# Fitting a nanobody to a FeoC domain protein

The surface this nanobody covers runs from the end of one helix, along a short strand, to a C-terminal helix rich in glutamate and lysine. It belongs to an HTH-type FeoC domain-containing transcriptional regulator from the TACK group. Every structure and binding outcome here comes from a prediction model, and none is measured.

Target sequence: MEVTEELKQKVYEYVQKKKKVKSKEIAEALNVQKSLVDKAVSMLVDEGKLSFYYNGASYVVTVEYAKELEKKEEEKP

Starting nanobody: QVQLQESGGGLVQPGGSLRLSCAASGRTSRNGLMGWFRQAPGKGREFVASIAMIIGNTDYTDSVKGRFTISRDNAKNTMYLQMNNLKPEDTATYYCARSLVLVGSRSEESYEHWGQGTQVTVSS

The predicted pose of the binder on its target:
């Protein structure tokens, strides 16, 4: 099966809604095989729309949200 | 405020080695990259190498593969560039950079913080 633009959009929107989420949860929520979700995530990472965030585990995040988190951490006293 | 300070530059003969360091200061929660860029006189700044600070993944421009090694010490919040078998074409000002996120490691625009640079000169 190939990653469609429809699947990529659904993955992006779910991550945007959940902010920080594991790929397994995305697969379960969309009722899609994890391997296909992983491919979609990888494509979105290459496009600069998603990134990974490491905090004890590996999470999928939007680039915008990840920058927000890291900027807040840099601004702490 | 994150601040970056490079050190370790100098004058070296062809075939020689140098080790650059970049110490980051300030509060960090670090899900980004640190990287090295270089700029020779009259040229644009070009990507040299990067390292993802938590997971350790590296990337190198082709012309330095096998000669340069990037590493980090997260306890010291410091990145290093070991430069072996240096050539005259490696002569440049080397800049340390740090990004907020894991995206676009080779692009200058991906990096929010920059050091002031350290000179590396390879000449006989």
């Amino acid at each position: 099966m190939e990653v469609t633009e429809e699947l990529k959009q659904k993955v992006y929107e779910y991550v945007q809604k959940k902010k920080k989420v594991k790929s397994k949860e995305i697969a379960e929520a969309l009722n899609v095989q994890k391997s296909l979700v992983d491919k979609a995530v990888s494509m979105l990472v290459d496009e600069g729309k998603l990134s990974f965030y490491y905090n004890g585990a590996s999470y999928v995040v939007t680039v915008e949200y990840a920058k927000e988190l890291e900027k807040k951490e840099e601004e702490k006293p | 405020q994150v601040q970056l300070q490079e050190s370790g530059g100098g004058l070296v003969q062809p075939g020689g080695s140098l080790r650059l360091s970049c110490a980051a200061s300030g509060r960090t929660s670090r899900n980004g990259l640190m990287g090295w860029f270089r700029q020779a006189p009259g040229k644009g700044r070009e990507f040299v190498a990067s390292i993802a600070m938590i997971i350790g993944n590296t990337d190198y421009t082709d012309s330095v593969k096998g000669r340069f090694t990037i590493s980090r010490d997260n306890a010291k919040n410091t990145m290093y560039l070991q430069m072996n078998n240096l050539k005259p074409e490696d002569t440049a000002t080397y800049y340390c950079a740090r990004s907020l996120v894991l995206v676009g490691s080779r692009s200058e625009e991906s990096y929010e913080h920059w050091g002031q640079g350290t000179q590396v000169t390879v000449s006989s």

Residues are numbered sequentially along each chain, without an antibody numbering scheme. Each round makes swaps in the nanobody and compares the result with the parent sequence, the best design so far.

## 1. T28R + S29R + N31W

In CDR1, T28 has no steady contact, S29 grazes target E70, and N31 lies against target Y53, Y54 and E70, hydrogen bonding to the Y54 backbone. What do three larger side chains do here?

The variant is expected to be a weaker binder, and it has no reliable pose. Crowding or the loss of N31's bond could be responsible.

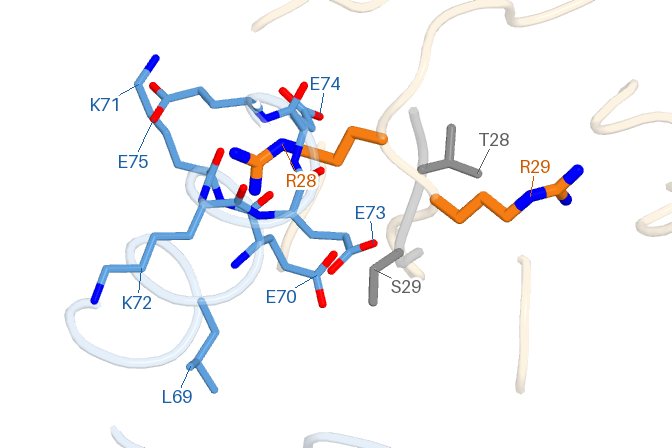
T28R + S29R overlaid on the parent's pose near target E70, E73 and E74, with old side chains gray, new ones orange and target residues blue. Throughout, dashed lines are the polar contacts of just the one model drawn; the text goes by what most predictions agree on, which may be fewer bonds.

## 2. I54R + V103S + S107R

I54 in CDR2 rests on target Y54. In CDR3, V103 touches target G48, and S107 has no steady partner. How does a more polar set fare?

It is predicted to be helpful, and this becomes the parent sequence. R54 still rests on target Y54, R107 meets target E47, and S103 hydrogen bonds to the backbone of target V45 and L50 while touching S51.

Nearby, binder G104 gains a backbone bond with target V45, and L102 reaches target F52. Binder N31 trades its Y54 contacts for a bond to target E70, and V2 leaves target E74. Better anchoring of CDR3 may explain the gain, though no single swap can take the credit.

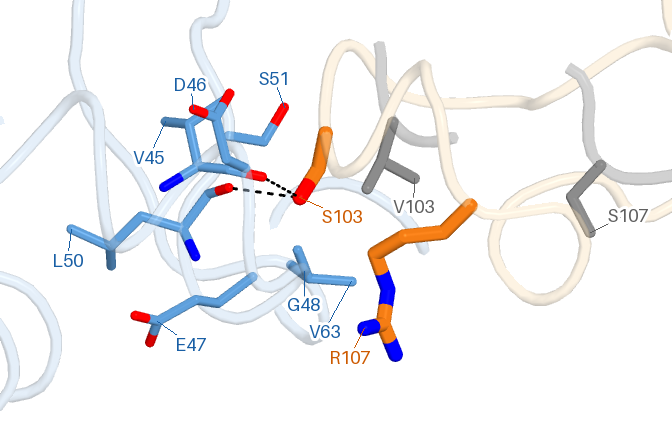
V103S + S107R beside target V45, E47, G48, L50 and S51.

## 3. R27L + S29N

In the new parent, CDR1's R27 lies along target E74, K76 and P77, bonding to their backbone. S29 hydrogen bonds to target E70 and, through its own backbone, to E74. Can leucine and asparagine stand in?

A far weaker binder is expected, with no dependable placement. Leucine's side chain cannot hydrogen bond, and asparagine may fit poorly in serine's space.

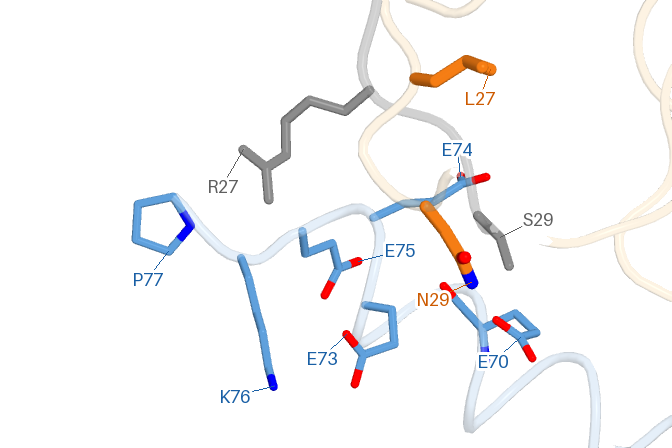
R27L + S29N overlaid on the parent's pose near target E70, E74, K76 and P77.

## 4. G104L

G104 in CDR3 pairs backbone to backbone with target V45. Is there room for a side chain?

Leucine is predicted to be very harmful, leaving the complex unresolved. Glycine probably allows a close approach or backbone bend that leucine hinders.

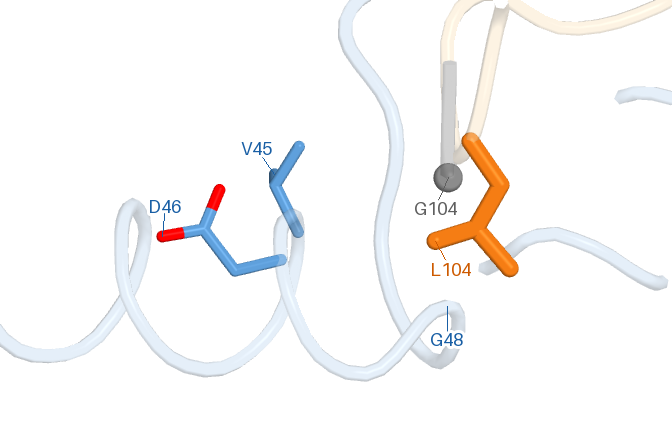
G104L beside target V45, D46 and G48.

## 5. R27T + S29Y + I55T

R27 holds the target's tail, S29 bonds to target E70, and I55 in CDR2 leans on target Y54. What if all three carry hydroxyl side chains?

This design is expected to bind far more weakly and finds no trustworthy pose. Threonine lacks arginine's reach and some of isoleucine's nonpolar surface, while tyrosine is much bulkier than serine. Any of these could matter.

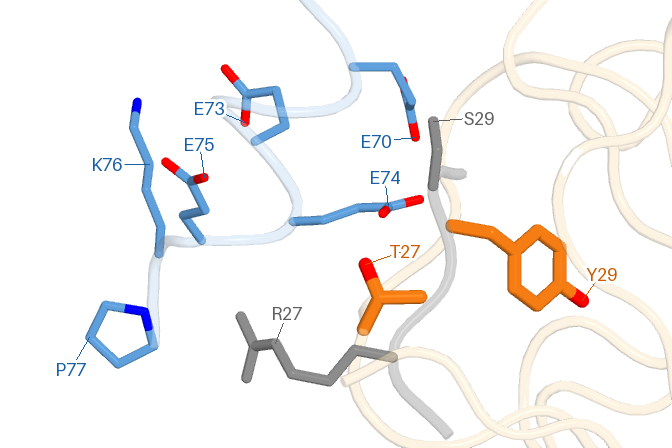
R27T + S29Y near target E70, E74, K76 and P77.

## 6. S29A

Binder S29 sits against target E70 and E74, offering its hydroxyl to E70. How much does that one group matter?

Removing it is predicted to be very harmful, and the pose becomes uncertain. The site seems to want a side chain that can hydrogen bond to this acidic helix.

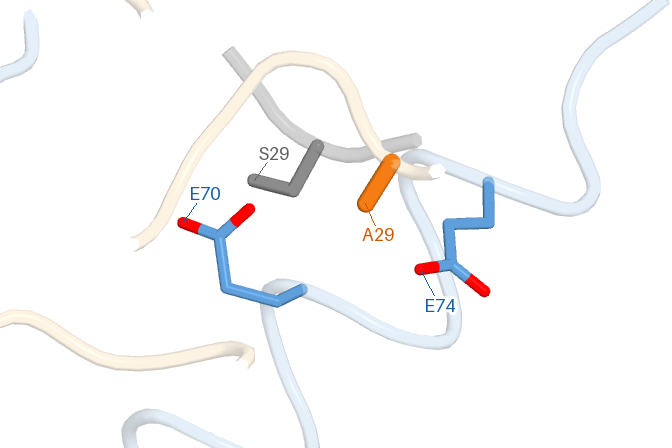
S29A beside target E70 and E74.

## 7. R27E + L100R

R27 bonds to the backbone of the target's tail, while L100 in CDR3 nestles against target E70, K71 and E74. Does rearranging charge suit this helix?

The pair is expected to give a far weaker binder, without a credible pose. Glutamate may be repelled by the acidic tail, and arginine may pack less well than leucine on the nonpolar stems of the helix side chains.

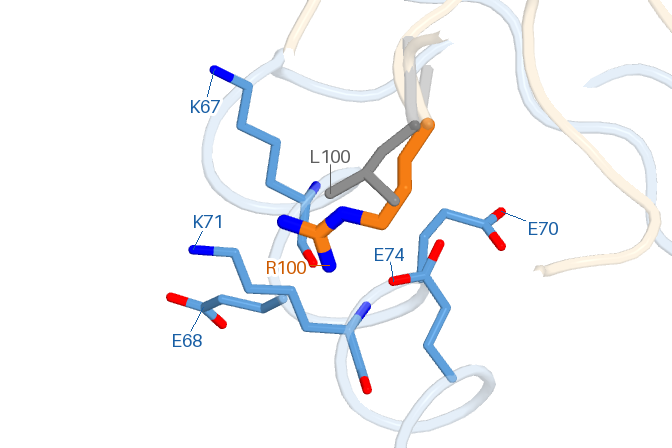
L100R overlaid on the parent's pose near target K67, E70, K71 and E74.

## 8. T28R + S103F

T28 only brushes target E74, whereas S103 bonds to the backbone of target V45 and L50. Can these positions take large residues?

Together the swaps are predicted to be very harmful, and no convincing complex forms. Phenylalanine has no hydroxyl and probably crowds the site, although T28R may contribute.

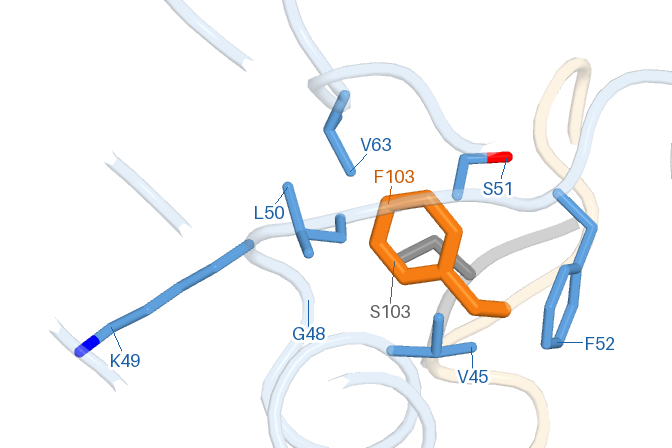
S103F overlaid on the parent's pose near target V45, L50 and S51.

## 9. E112G

E112 in CDR3 forms a salt bridge with target K67. What happens without its side chain?

The model expects a far weaker binder and cannot place it reliably. The charge pair is necessarily gone, and glycine may also loosen the loop.

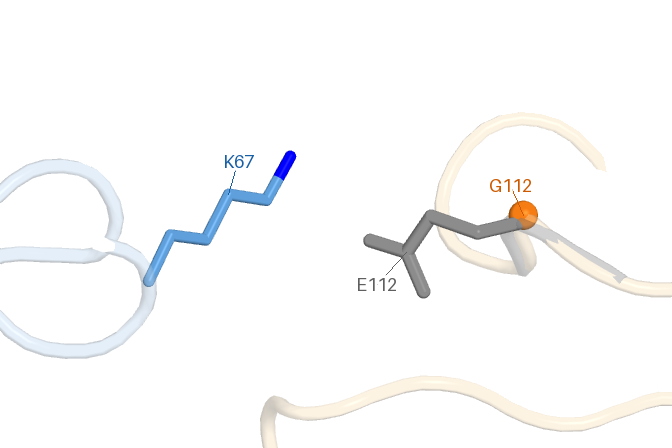
E112G overlaid on the parent's pose near target K67.

## 10. R27E

Binder R27 again starts out bonded to the backbone of target E74, K76 and P77. What does reversing its charge do with L100 left in place?

Even alone, the swap is predicted to be very harmful, with no settled pose. Glutamate cannot donate hydrogen bonds as arginine does, and it would bring negative charge close to target E73, E74 and E75.

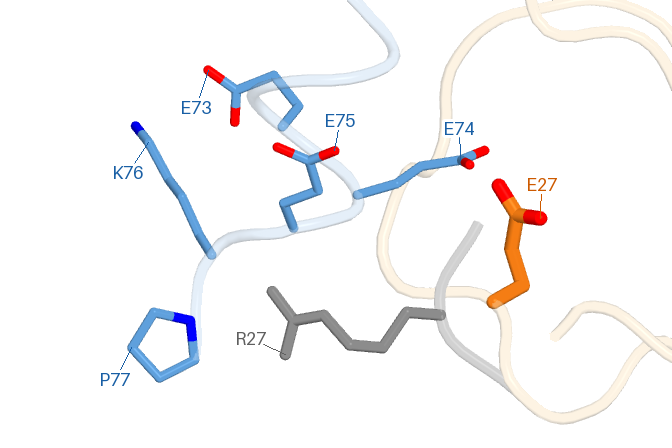
R27E overlaid on the parent's pose near target E73 through P77.

## 11. S29D + R107Y

S29 bonds to target E70, and R107 lies against target E47. How do aspartate and tyrosine suit these acidic neighbors?

A far weaker binder is expected, its position unclear. Aspartate would face a like charge and tyrosine gives up a complementary one, so either could be at fault.

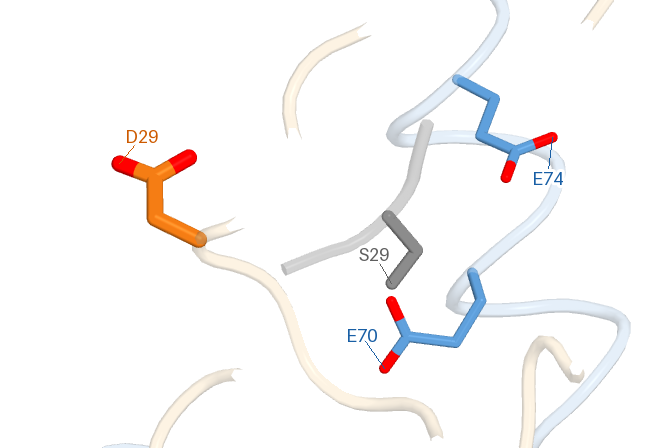
S29D overlaid on the parent's pose near target E70 and E74.

## 12. R27K + T28S + G104V

R27 grips the target's tail, T28 skims target E74, and G104 bonds to the backbone of target V45. Will lysine, serine and valine serve?

The combination is predicted to be very harmful and yields no firm pose. Given round 4, valine at 104 is a likely cause, so this says little about lysine at 27.

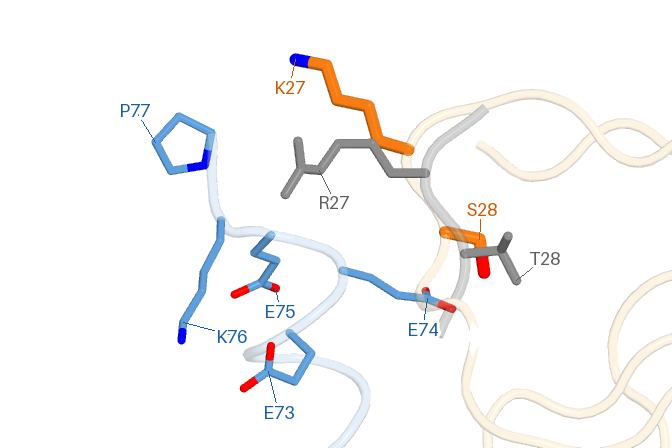
R27K + T28S overlaid on the parent's pose near target E74, K76 and P77.

## 13. N57R + L102V

N57 in CDR2 has no steady contact. L102 in CDR3 touches target F52 and Y54, and its backbone bonds to target S51. What follows from lengthening one and shortening the other?

The result is expected to be a stronger binder and becomes the parent sequence. V102 gives up target Y54 but keeps S51 and F52, adding a backbone bond with F52. Binder N31 regains its bond to the target Y54 backbone.

Valine favors extended backbones, which may help CDR3 pair with the target's strand. R57 finds no steady partner, but an indirect contribution cannot be excluded.

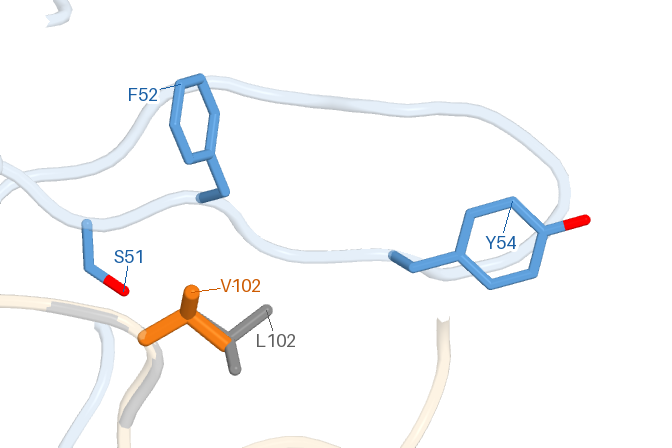
L102V beside target S51, F52 and Y54.

## 14. R107H

R107 in CDR3 rests against target E47. Can histidine do the same job?

This swap is predicted to be harmful. H107 bonds to the backbone of target D46 but leaves E47. Arginine's length and positive charge probably suit this acidic helix end better.

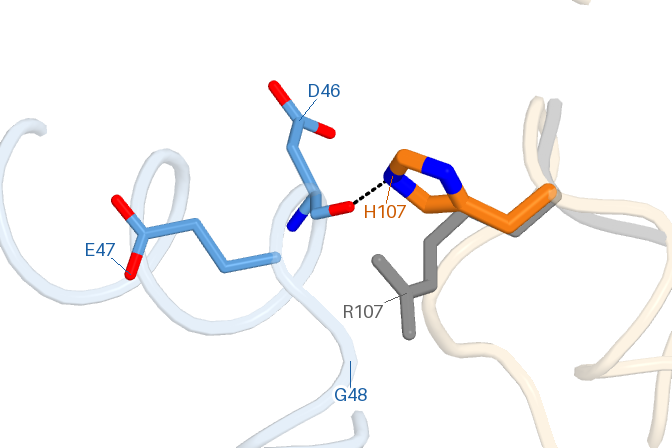
R107H beside target D46, E47 and G48.

## 15. S29K

In the current parent, S29 bonds to target E70 and also touches E73. What does a long, positive side chain do?

It is predicted to be harmless, with no clear gain, so serine stays. K29 bonds to the backbone of target E73 and touches E73 and E74. Binder R27 gains bonds to the target E74 and K76 backbone, while L100 loses target E70. Unlike alanine, lysine can still hydrogen bond to the helix, which may be why it is tolerated.

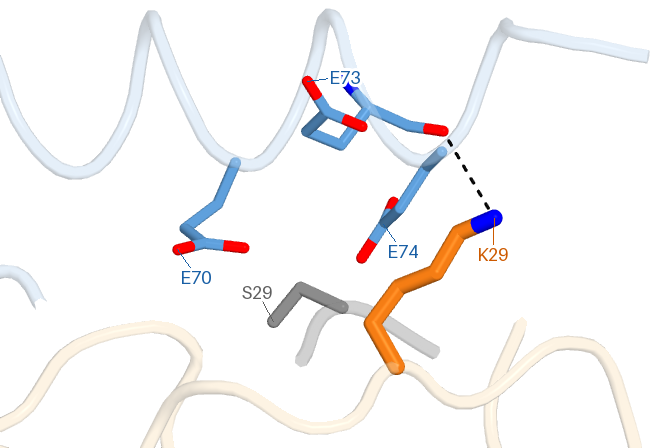
S29K beside target E70, E73 and E74.

## 16. S103L

S103 touches target S51 and bonds to the backbone of target V45 and L50. Could nonpolar packing replace those bonds?

The leucine variant is expected to be a far weaker binder, lacking a reliable pose. Like phenylalanine, leucine offers no hydroxyl and is probably too large.

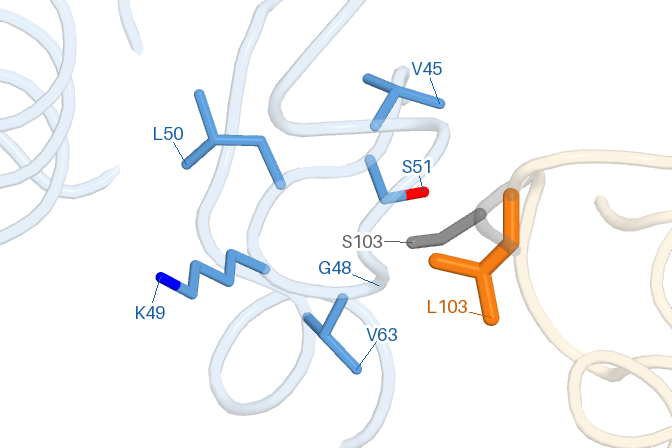
S103L beside target V45, L50 and S51.

## 17. S103N

Asparagine offers another polar group where binder S103 bonds to target V45 and L50. Is polarity enough?

It too is predicted to be very harmful. N103 touches target V63 and makes neither bond. The site appears to need serine's small size as well as its polarity.

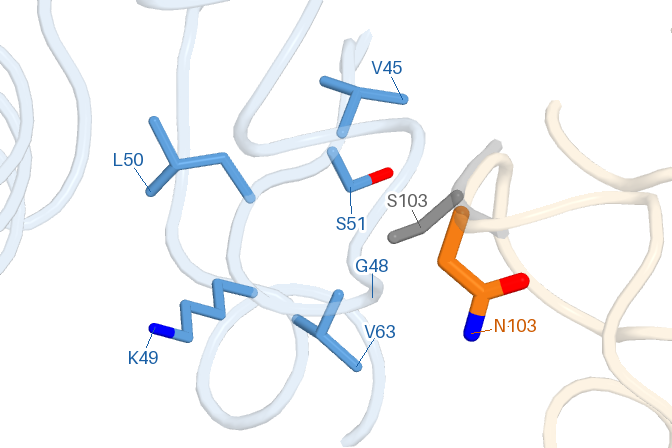
S103N near target V45, L50, S51 and V63.

## 18. S99A

S99, near the start of CDR3, has no steady target contact. Does losing its hydroxyl make a difference?

The variant is expected to be a stronger binder and becomes the parent sequence. A99 has no steady contact either, but binder V101 now touches target S51. The contacts explain little here, though alanine may subtly reshape the loop.

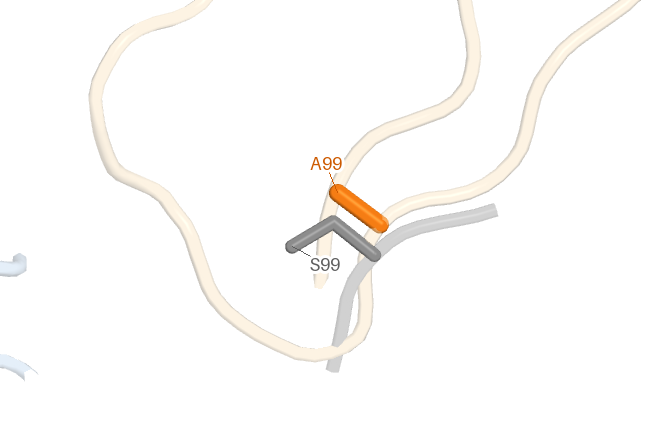
S99A, with no target residue close enough to be drawn.

## 19. G104N

Binder G104 still pairs with the backbone of target V45. How does a polar side chain fare here?

Asparagine is predicted to be very harmful. N104 keeps the bond and touches target E47 and G48. Elsewhere, binder S29, N31 and R57 gain contacts with target E74, Y54 and S42, respectively.

However, binder V102 loses its backbone bond with target F52, V101 leaves target S51, and R54 loses a bond to the target Y54 backbone. Accommodating the side chain seems to pull the nanobody out of line with the strand.

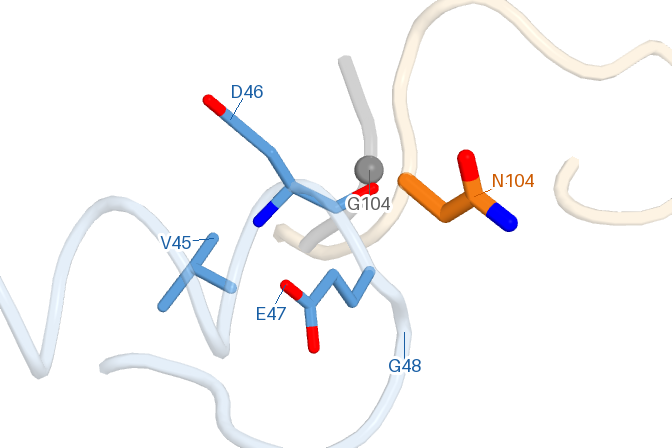
G104N beside target V45, D46, E47 and G48.

## What the predictions favor

The best design comes from round 18 and carries I54R + N57R + S99A + L102V + V103S + S107R. It has a confidently modelled interface and is expected to be a far stronger binder than the starting nanobody.

Final nanobody: QVQLQESGGGLVQPGGSLRLSCAASGRTSRNGLMGWFRQAPGKGREFVASIAMRIGRTDYTDSVKGRFTISRDNAKNTMYLQMNNLKPEDTATYYCARALVVSGSRREESYEHWGQGTQVTVSS

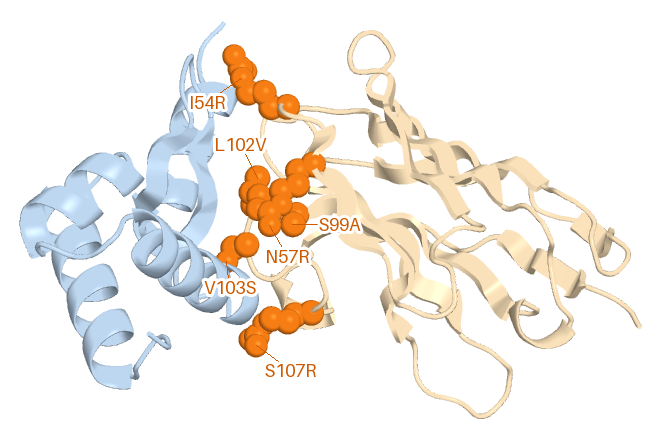
The final complex, with the target pale blue, the binder pale orange and side chains changed from the start as orange spheres.

The predictions favor a CDR3 that hydrogen bonds closely to the target's backbone. That means valine at 102 along target S51 and F52, a small hydroxyl at 103 for target V45 and L50, and glycine at 104 against V45. Alanine at 99 seems to help indirectly. Nonpolar L100 and V101 cover the C-terminal helix, while CDR2's R54 and I55 rest on target Y54.

Around this core, the target appears to want complementary charges and hydrogen bond donors. The binder supplies R107 by target E47, E112 opposite target K67, R27 at the tail, and S29 and N31 at target E70, with lysine also acceptable at 29. The predictions argue against larger side chains at 103 or 104, an acid at 27, alanine at 29, histidine at 107 and glycine at 112.